The target is the C-type lysozyme inhibitor domain-containing protein from Paracoccus.

Target sequence: MSHAQAAAVKRRACPGARPAPLWPHPPSPDLTMRPALALILLTAMPATAQPLLSWPLGPDMQAITATMACDNGSTLSVTYLNGTRDSLALLDLSDGPTIFAGVIAASGARYAAGAREWWVKGDSATLTDSMAEGDPITCTIQN

Starting minibinder: DFRRLKILIELFKKSESNYYFIKIREEILYLLKKSKGDPKIKKKIAELTKDFKGIERLQIKQLIQQN

This is the structural model for those sequences.
């Protein structure tokens, strides 16, 4: 009871049909399946992720993540990359991740990114922007 | 010998300036590497640094744990 064999034999071995391929063609795209897959692929367009950096840390460099609770109600994640000569603070600000470079300070630790400054002393830190109106944002370390 | 570490900690207490903390961090690393992570040295460092706060506390803790 081989309906498929009979169908294959009827499939025009004789009537001027082009020869069957030596191996099955890749399946003709099932139009119903391909449009659905294409739609899924279009909706799953790769997000153009922000640029990433892979950077070897020097010996004795420390990477520390601090979680900050700020007086504007937000939570801020800060990753410090601190060593003998290098100091960076990576702030996950609402307008995007921002790299602050450590600078000399008479008190506490200061990190700068353009007009913005992250000043750390004890459990407290402030974010200021000398080019913007508004009060400094004061944050407290949680971990 | 912990004299240098103690002096640096006293200088740090005045302003909490990162300038002195960088030196404290260097001295802790030196002591840990010289002693090859001797638990007695780790305990003394932890004792001398127990009043540190903020990121300094986290950095010291990590140094002791990783060396």
């Amino acid at each position: 009871m081989s309906h498929a064999q009979a169908a294959a034999v009827k499939r025009r071995a004789c009537p001027g049909a082009r020869p069957a391929p030596l191996w099955p063609h890749p399946p003709s795209p099932d139009l119903t399946m391909r449009p659905a897959l294409a739609l899924i692929l279009l909706t799953a367009m790769p997000a153009t992720a922000q640029p990433l950096l892979s950077w070897p840390l020097g010996p004795d460099m420390q990477a520390i993540t601090a979680t900050m609770a700020c007086d504007n109600g937000s939570t801020l994640s800060v990753t410090y990359l601190n060593g003998t000569r290098d100091s960076l603070a990576l702030l996950d600000l609402s307008d995007g991740p921002t790299i602050f470079a450590g600078v000399i300070a008479a008190s506490g630790a200061r990190y700068a990114a353009g007009a913005r400054e992250w000043w750390v002393k004890g459990d407290s830190a402030t974010l200021t922007d000398s080019m913007a109106e508004g009060d400094p944002i004061t944050c407290t370390i949680q971990n | 010998d912990f004299r240098r570490l103690k002096i640096l900690i006293e200088l740090f207490k005045k302003s909490e300036s990162n300038y002195y903390f960088i030196k404290i961090r260097e001295e802790i690393l030196y002591l840990l590497k010289k002693s090859k992570g001797d638990p007695k040295i780790k305990k003394k460092i932890a004792e001398l640094t127990k009043d540190f706060k903020g990121i300094e506390r986290l950095q010291i803790k990590q140094l002791i744990q990783q060396n």

Every structure described here, and every gain or loss in binding, is a computational estimate rather than a measurement.

## Candidate 1: Lys53→His

The binder substitution Lys53→His is predicted to be strongly deleterious relative to the starting design, our initial reference. Like lysine, histidine rests against the target's Gly122 and Asp123, and it adds a hydrogen bond to Asp123. Nearby, binder Ile55 trades target Ile64 for Ile141. These contacts don't explain the drop, though losing a positive charge beside an aspartate may matter.

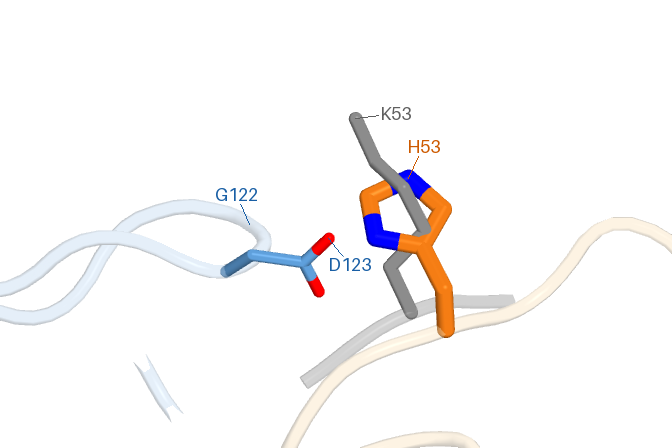
Lys53→His beside target Gly122 and Asp123, with the old side chain gray, the new one orange and target residues blue. Throughout, dashed lines are the polar contacts of just the one model drawn; only those that persist from model to model count as bonds in the text.

## Candidate 2: Gln62→Ala

With Gln62→Ala, the binder is predicted to bind much worse. This helix 4 glutamine hydrogen-bonds to the target's own Gln62 and Ala63 backbone, and lies against its Ile64. Alanine, short and nonpolar, hardly reaches that strand. Binder Gln59 also loses side-chain contacts with target Gln62, suggesting that the glutamines work as a network.

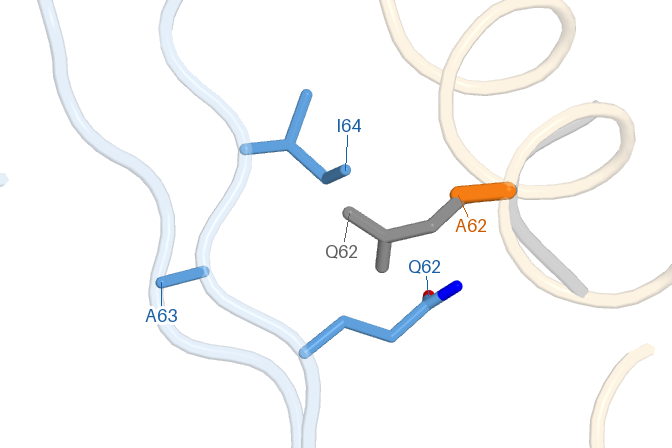
Binder Gln62→Ala with target Gln62, Ala63 and Ile64.

## Candidate 3: Leu58→Tyr

Leu58→Tyr is predicted to be highly deleterious. Leucine fits against target Ile64 and Asn143, whereas the tyrosine variant has no reliable bound arrangement. A larger, rigid ring may not fit here.

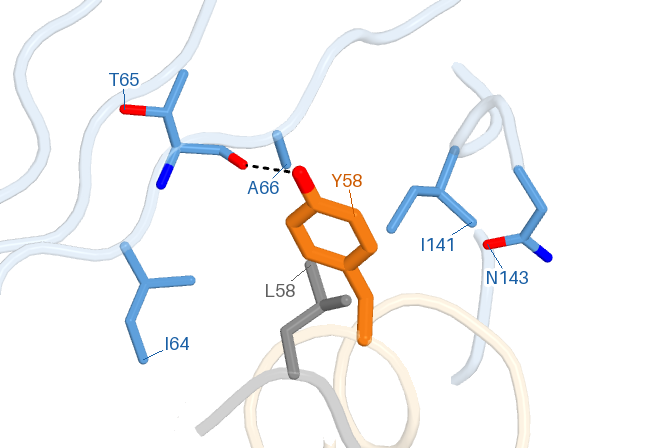
Leu58→Tyr among target Ile64, Thr65, Ala66, Ile141 and Asn143.

## Candidate 4: Leu63→Lys

Predicted binding is far worse with Leu63→Lys. The helix 4 leucine leans on target Gln62, and with lysine the binder's placement becomes uncertain. A charged side chain may be a poor substitute for that nonpolar surface.

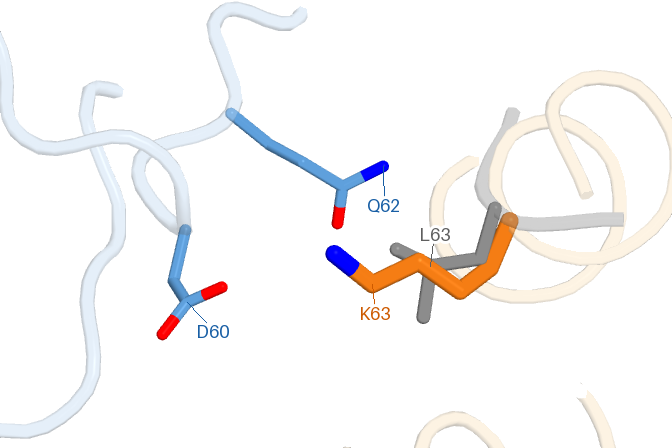
Leu63→Lys near target Asp60 and Gln62.

## Candidate 5: Arg57→Gln

Arg57→Gln is predicted to be strongly deleterious. Arginine hydrogen-bonds to the backbone of Asn143, the last residue of the target sequence, while the shorter, uncharged glutamine finds no lasting partner. Binder Leu58 also leaves Asn143, and Lys53 leaves target Gly122 and Asp123, so the arginine may steady its neighbors.

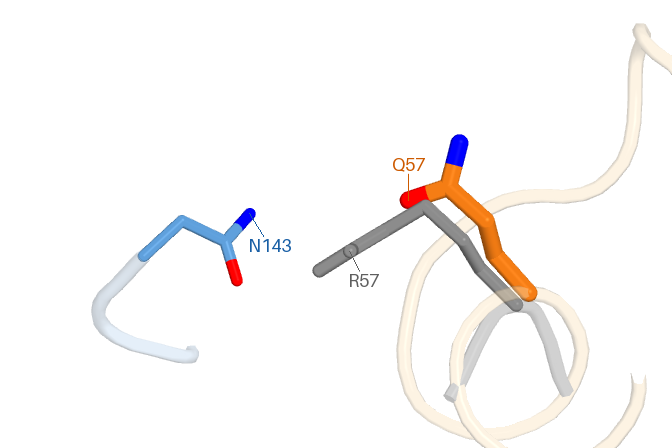
Arg57→Gln with target Asn143.

## Candidate 6: Leu29→Ala/Ile55→Val

The Leu29→Ala/Ile55→Val candidate is predicted to bind worse. Alanine gives up leucine's contact with target Asp60, and valine keeps target Tyr80 but not Ile64. Binder Glu16 gains a salt bridge to target Lys121, but binder Ser15 and Asn18 lose their hold on the target's Ser107–Ala109 stretch. Neither substitution can be blamed individually.

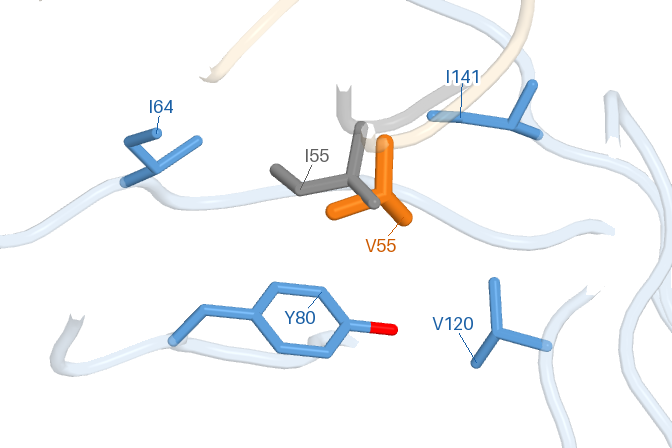
Ile55→Val with target Ile64, Tyr80, Val120 and Ile141.

## Candidate 7: Ile22→Thr/Gln59→Asp

Together, Ile22→Thr/Gln59→Asp are predicted to be highly deleterious. Position 22 only grazes target Gly83 and Thr84 with either residue. Asp59 preserves hydrogen bonding to target Gln62 but shifts its packing to Ile64, and binder Arg25 loses its bond to target Gln62. A new negative charge near target Asp60 could be unfavorable, though the pair hides each substitution's share.

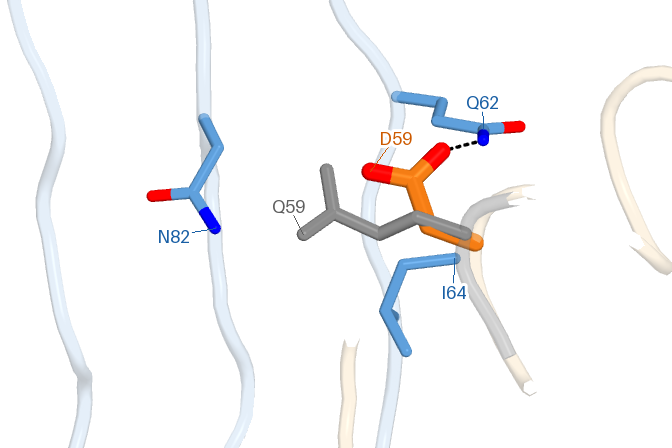
Gln59→Asp with target Gln62, Ile64 and Asn82.

## Candidate 8: Asn18→Gln

Asn18→Gln is predicted to be beneficial. In helix 2, glutamine keeps asparagine's contact with target Ala109 but loses the backbone-to-backbone hydrogen bond to Gly108. Meanwhile, binder Glu16 forms a salt bridge with target Lys121, and binder Ile55 moves from target Ile64 to Val120. The longer amide may let the binder settle more favorably, although the salt bridge also appears in candidates 6 and 7 and cannot guarantee a gain. This design becomes the reference.

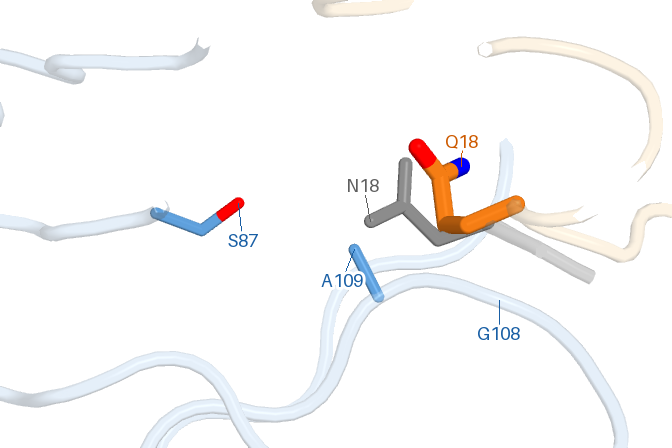
Asn18→Gln near target Ser87, Gly108 and Ala109.

## Candidate 9: Leu29→Val/Arg57→Lys

Against the new reference, Leu29→Val/Arg57→Lys is predicted to bind worse. Position 29 has no persistent target contact before or after. Lysine keeps arginine's charge but loses the bond to target Asn143, making it the likelier culprit. Binder Arg25 also switches its backbone partner from target Asp60 to Gly83, and binder Ile55 loses target Val120.

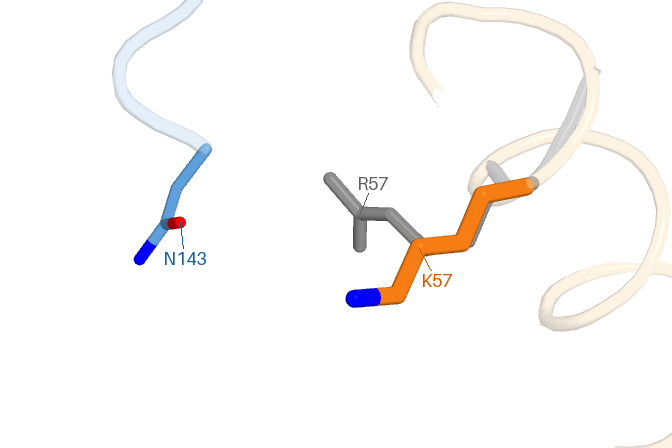
Arg57→Lys with target Asn143.

## Candidate 10: Ser15→Thr/Ile55→Val

Ser15→Thr/Ile55→Val is predicted to bind better. Threonine retains the hydrogen bond from the binder's backbone to target Ser107, while valine stays on target Tyr80 and gives up Val120. No new contact explains the gain. Val55 also appears in candidate 6, with the opposite outcome, so its own effect is unresolved. Both substitutions join Gln18 in the reference.

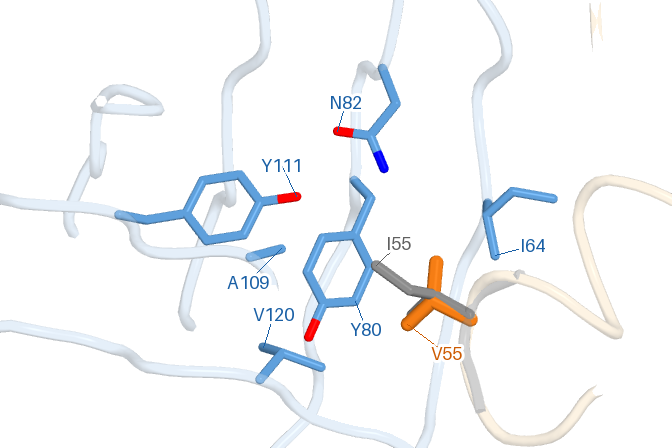
Ile55→Val with target Ile64, Tyr80, Asn82, Ala109, Tyr111 and Val120.

## Candidate 11: Gln18→Leu

The prediction for Gln18→Leu is strongly deleterious. Glutamine sits against target Ala109, which might seem to invite a hydrophobic partner, yet leucine leaves the complex without a dependable model. Since asparagine and glutamine both support an interface, this spot may prefer a polar amide.

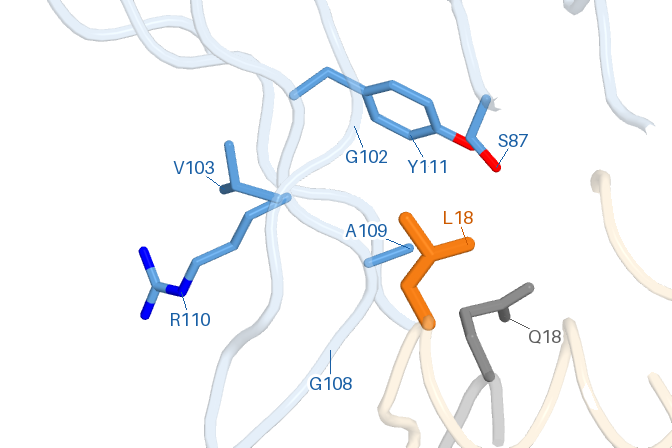
Gln18→Leu with target Ser87, Gly102, Val103, Gly108, Ala109, Arg110 and Tyr111.

## Candidate 12: Gln18→His/Lys53→Tyr

With Gln18→His/Lys53→Tyr, predicted binding is much worse. Rings replace flexible side chains that touch target Ala109 and the Gly122–Asp123 loop, respectively, and no convincing bound structure emerges. Either could be responsible, though the result echoes the earlier loss with a ring at position 53.

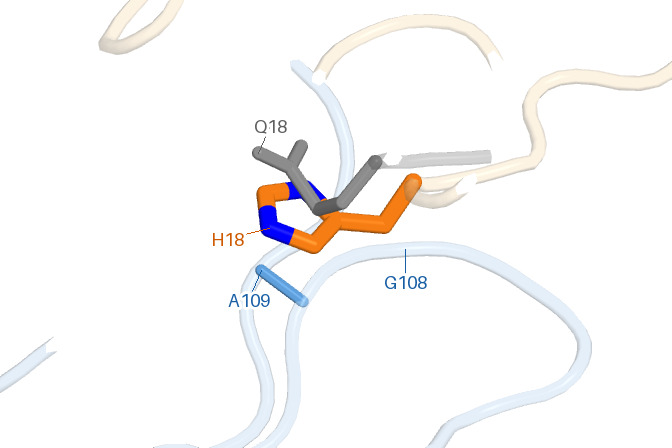
Gln18→His beside target Gly108 and Ala109.

## Candidate 13: Arg57→Gln

On the current reference, Arg57→Gln is again predicted to be highly deleterious. The bond to target Asn143 disappears, this time without losses at neighboring residues. That points to arginine's own interaction as important.

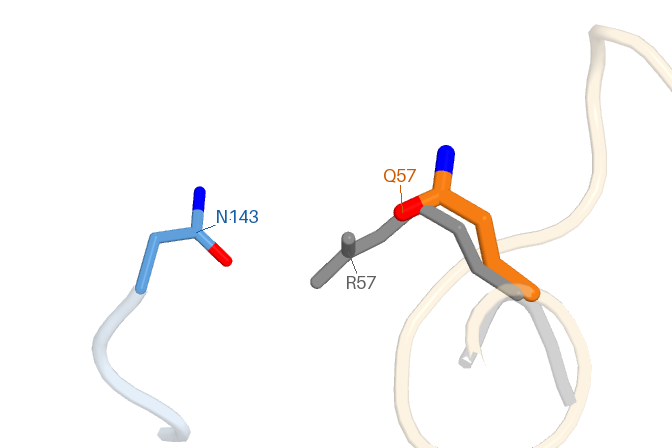
Arg57→Gln near target Asn143.

## Candidate 14: Arg57→Lys

Arg57→Lys alone is predicted to bind far worse. Lysine fails to hold target Asn143, and a new contact between binder Arg25 and target Gly83 doesn't compensate. Positive charge seems insufficient, and arginine's longer reach and broad, hydrogen-bonding guanidinium group probably matter.

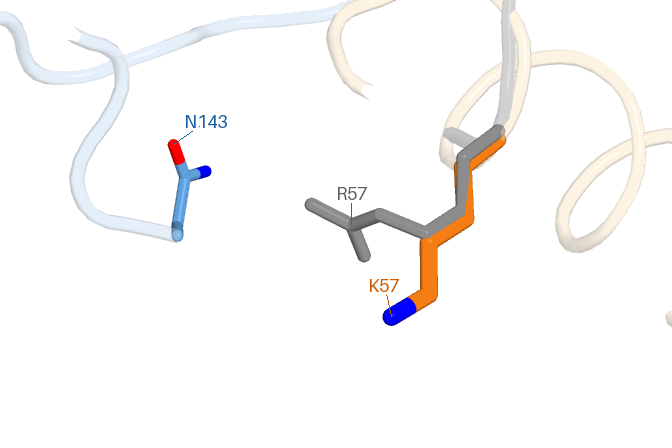
Arg57→Lys near target Asn143.

## Candidate 15: Glu16→Ser/Arg57→Glu

The Glu16→Ser/Arg57→Glu pair is predicted to be strongly deleterious. Serine keeps the backbone bond to target Gly108 but loses the packing and salt bridge with Lys121. Glu57 makes no stable contact, binder Lys53 and Gly54 release target Asp123, and binder Leu58 leaves target Asn143. Removing Arg57 is costly by itself, so serine's share is unknown.

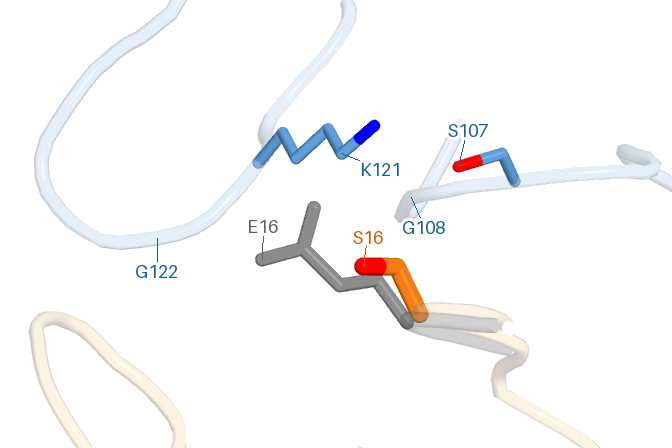
Glu16→Ser with target Ser107, Gly108, Lys121 and Gly122.

## Candidate 16: Ile22→Asn

Ile22→Asn is predicted to be beneficial. In the reference, this helix 2 isoleucine rests on target Thr84. Asparagine instead hydrogen-bonds to that residue's backbone, plausibly a better match for a loop with available polar groups. The gain comes despite binder Arg25 losing its bond to target Gln62, and the substitution is kept.

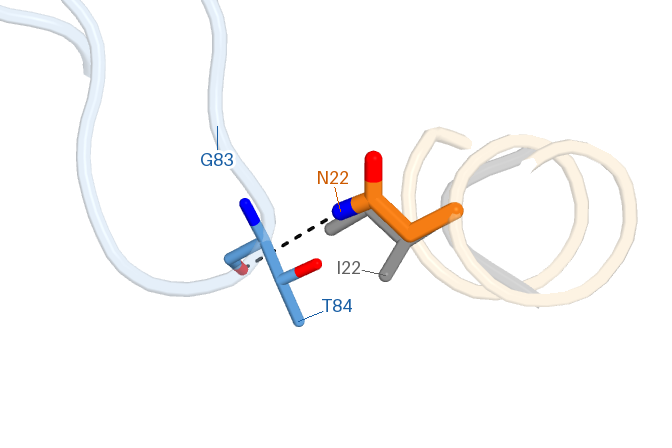
Ile22→Asn with target Gly83 and Thr84.

## What the target wants

The best design carries Ser15→Thr/Asn18→Gln/Ile22→Asn/Ile55→Val and is predicted to bind far better than the starting one.

Final minibinder: DFRRLKILIELFKKTESQYYFNKIREEILYLLKKSKGDPKIKKKIAELTKDFKGVERLQIKQLIQQN

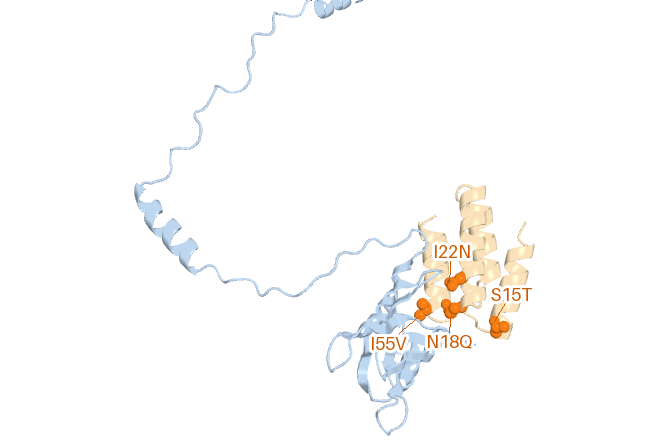
The final complex, with the target pale blue, the binder pale orange and side chains that differ from the start as orange spheres.

The predictions favor preserving the core of binder helix 4: Arg57 reaching the target's Asn143 backbone, Leu58 against Ile64 and Asn143, and Leu63 against target Gln62. Binder Gln59 and Gln62 supply amides that hydrogen-bond along the target's strands, while Val55 offers a nonpolar surface to Tyr80. Just before the helix, lysine is preferred at position 53, beside target Asp123.

Elsewhere, the models favor polar side chains, with Gln18 against target Ala109 and Asn22 bonding to the Thr84 backbone. Binder Thr15, Glu16 and Arg25 engage target Ser107, Lys121 and Asp60, respectively, though their individual contributions are not isolated.

The predictions argue against replacing Arg57, even with lysine, and against rings at binder positions 53 or 58, alanine at 62, lysine at 63 and leucine at 18. An extra hydrogen bond or salt bridge is no assurance of better predicted binding, so judge each alongside what shifts around it.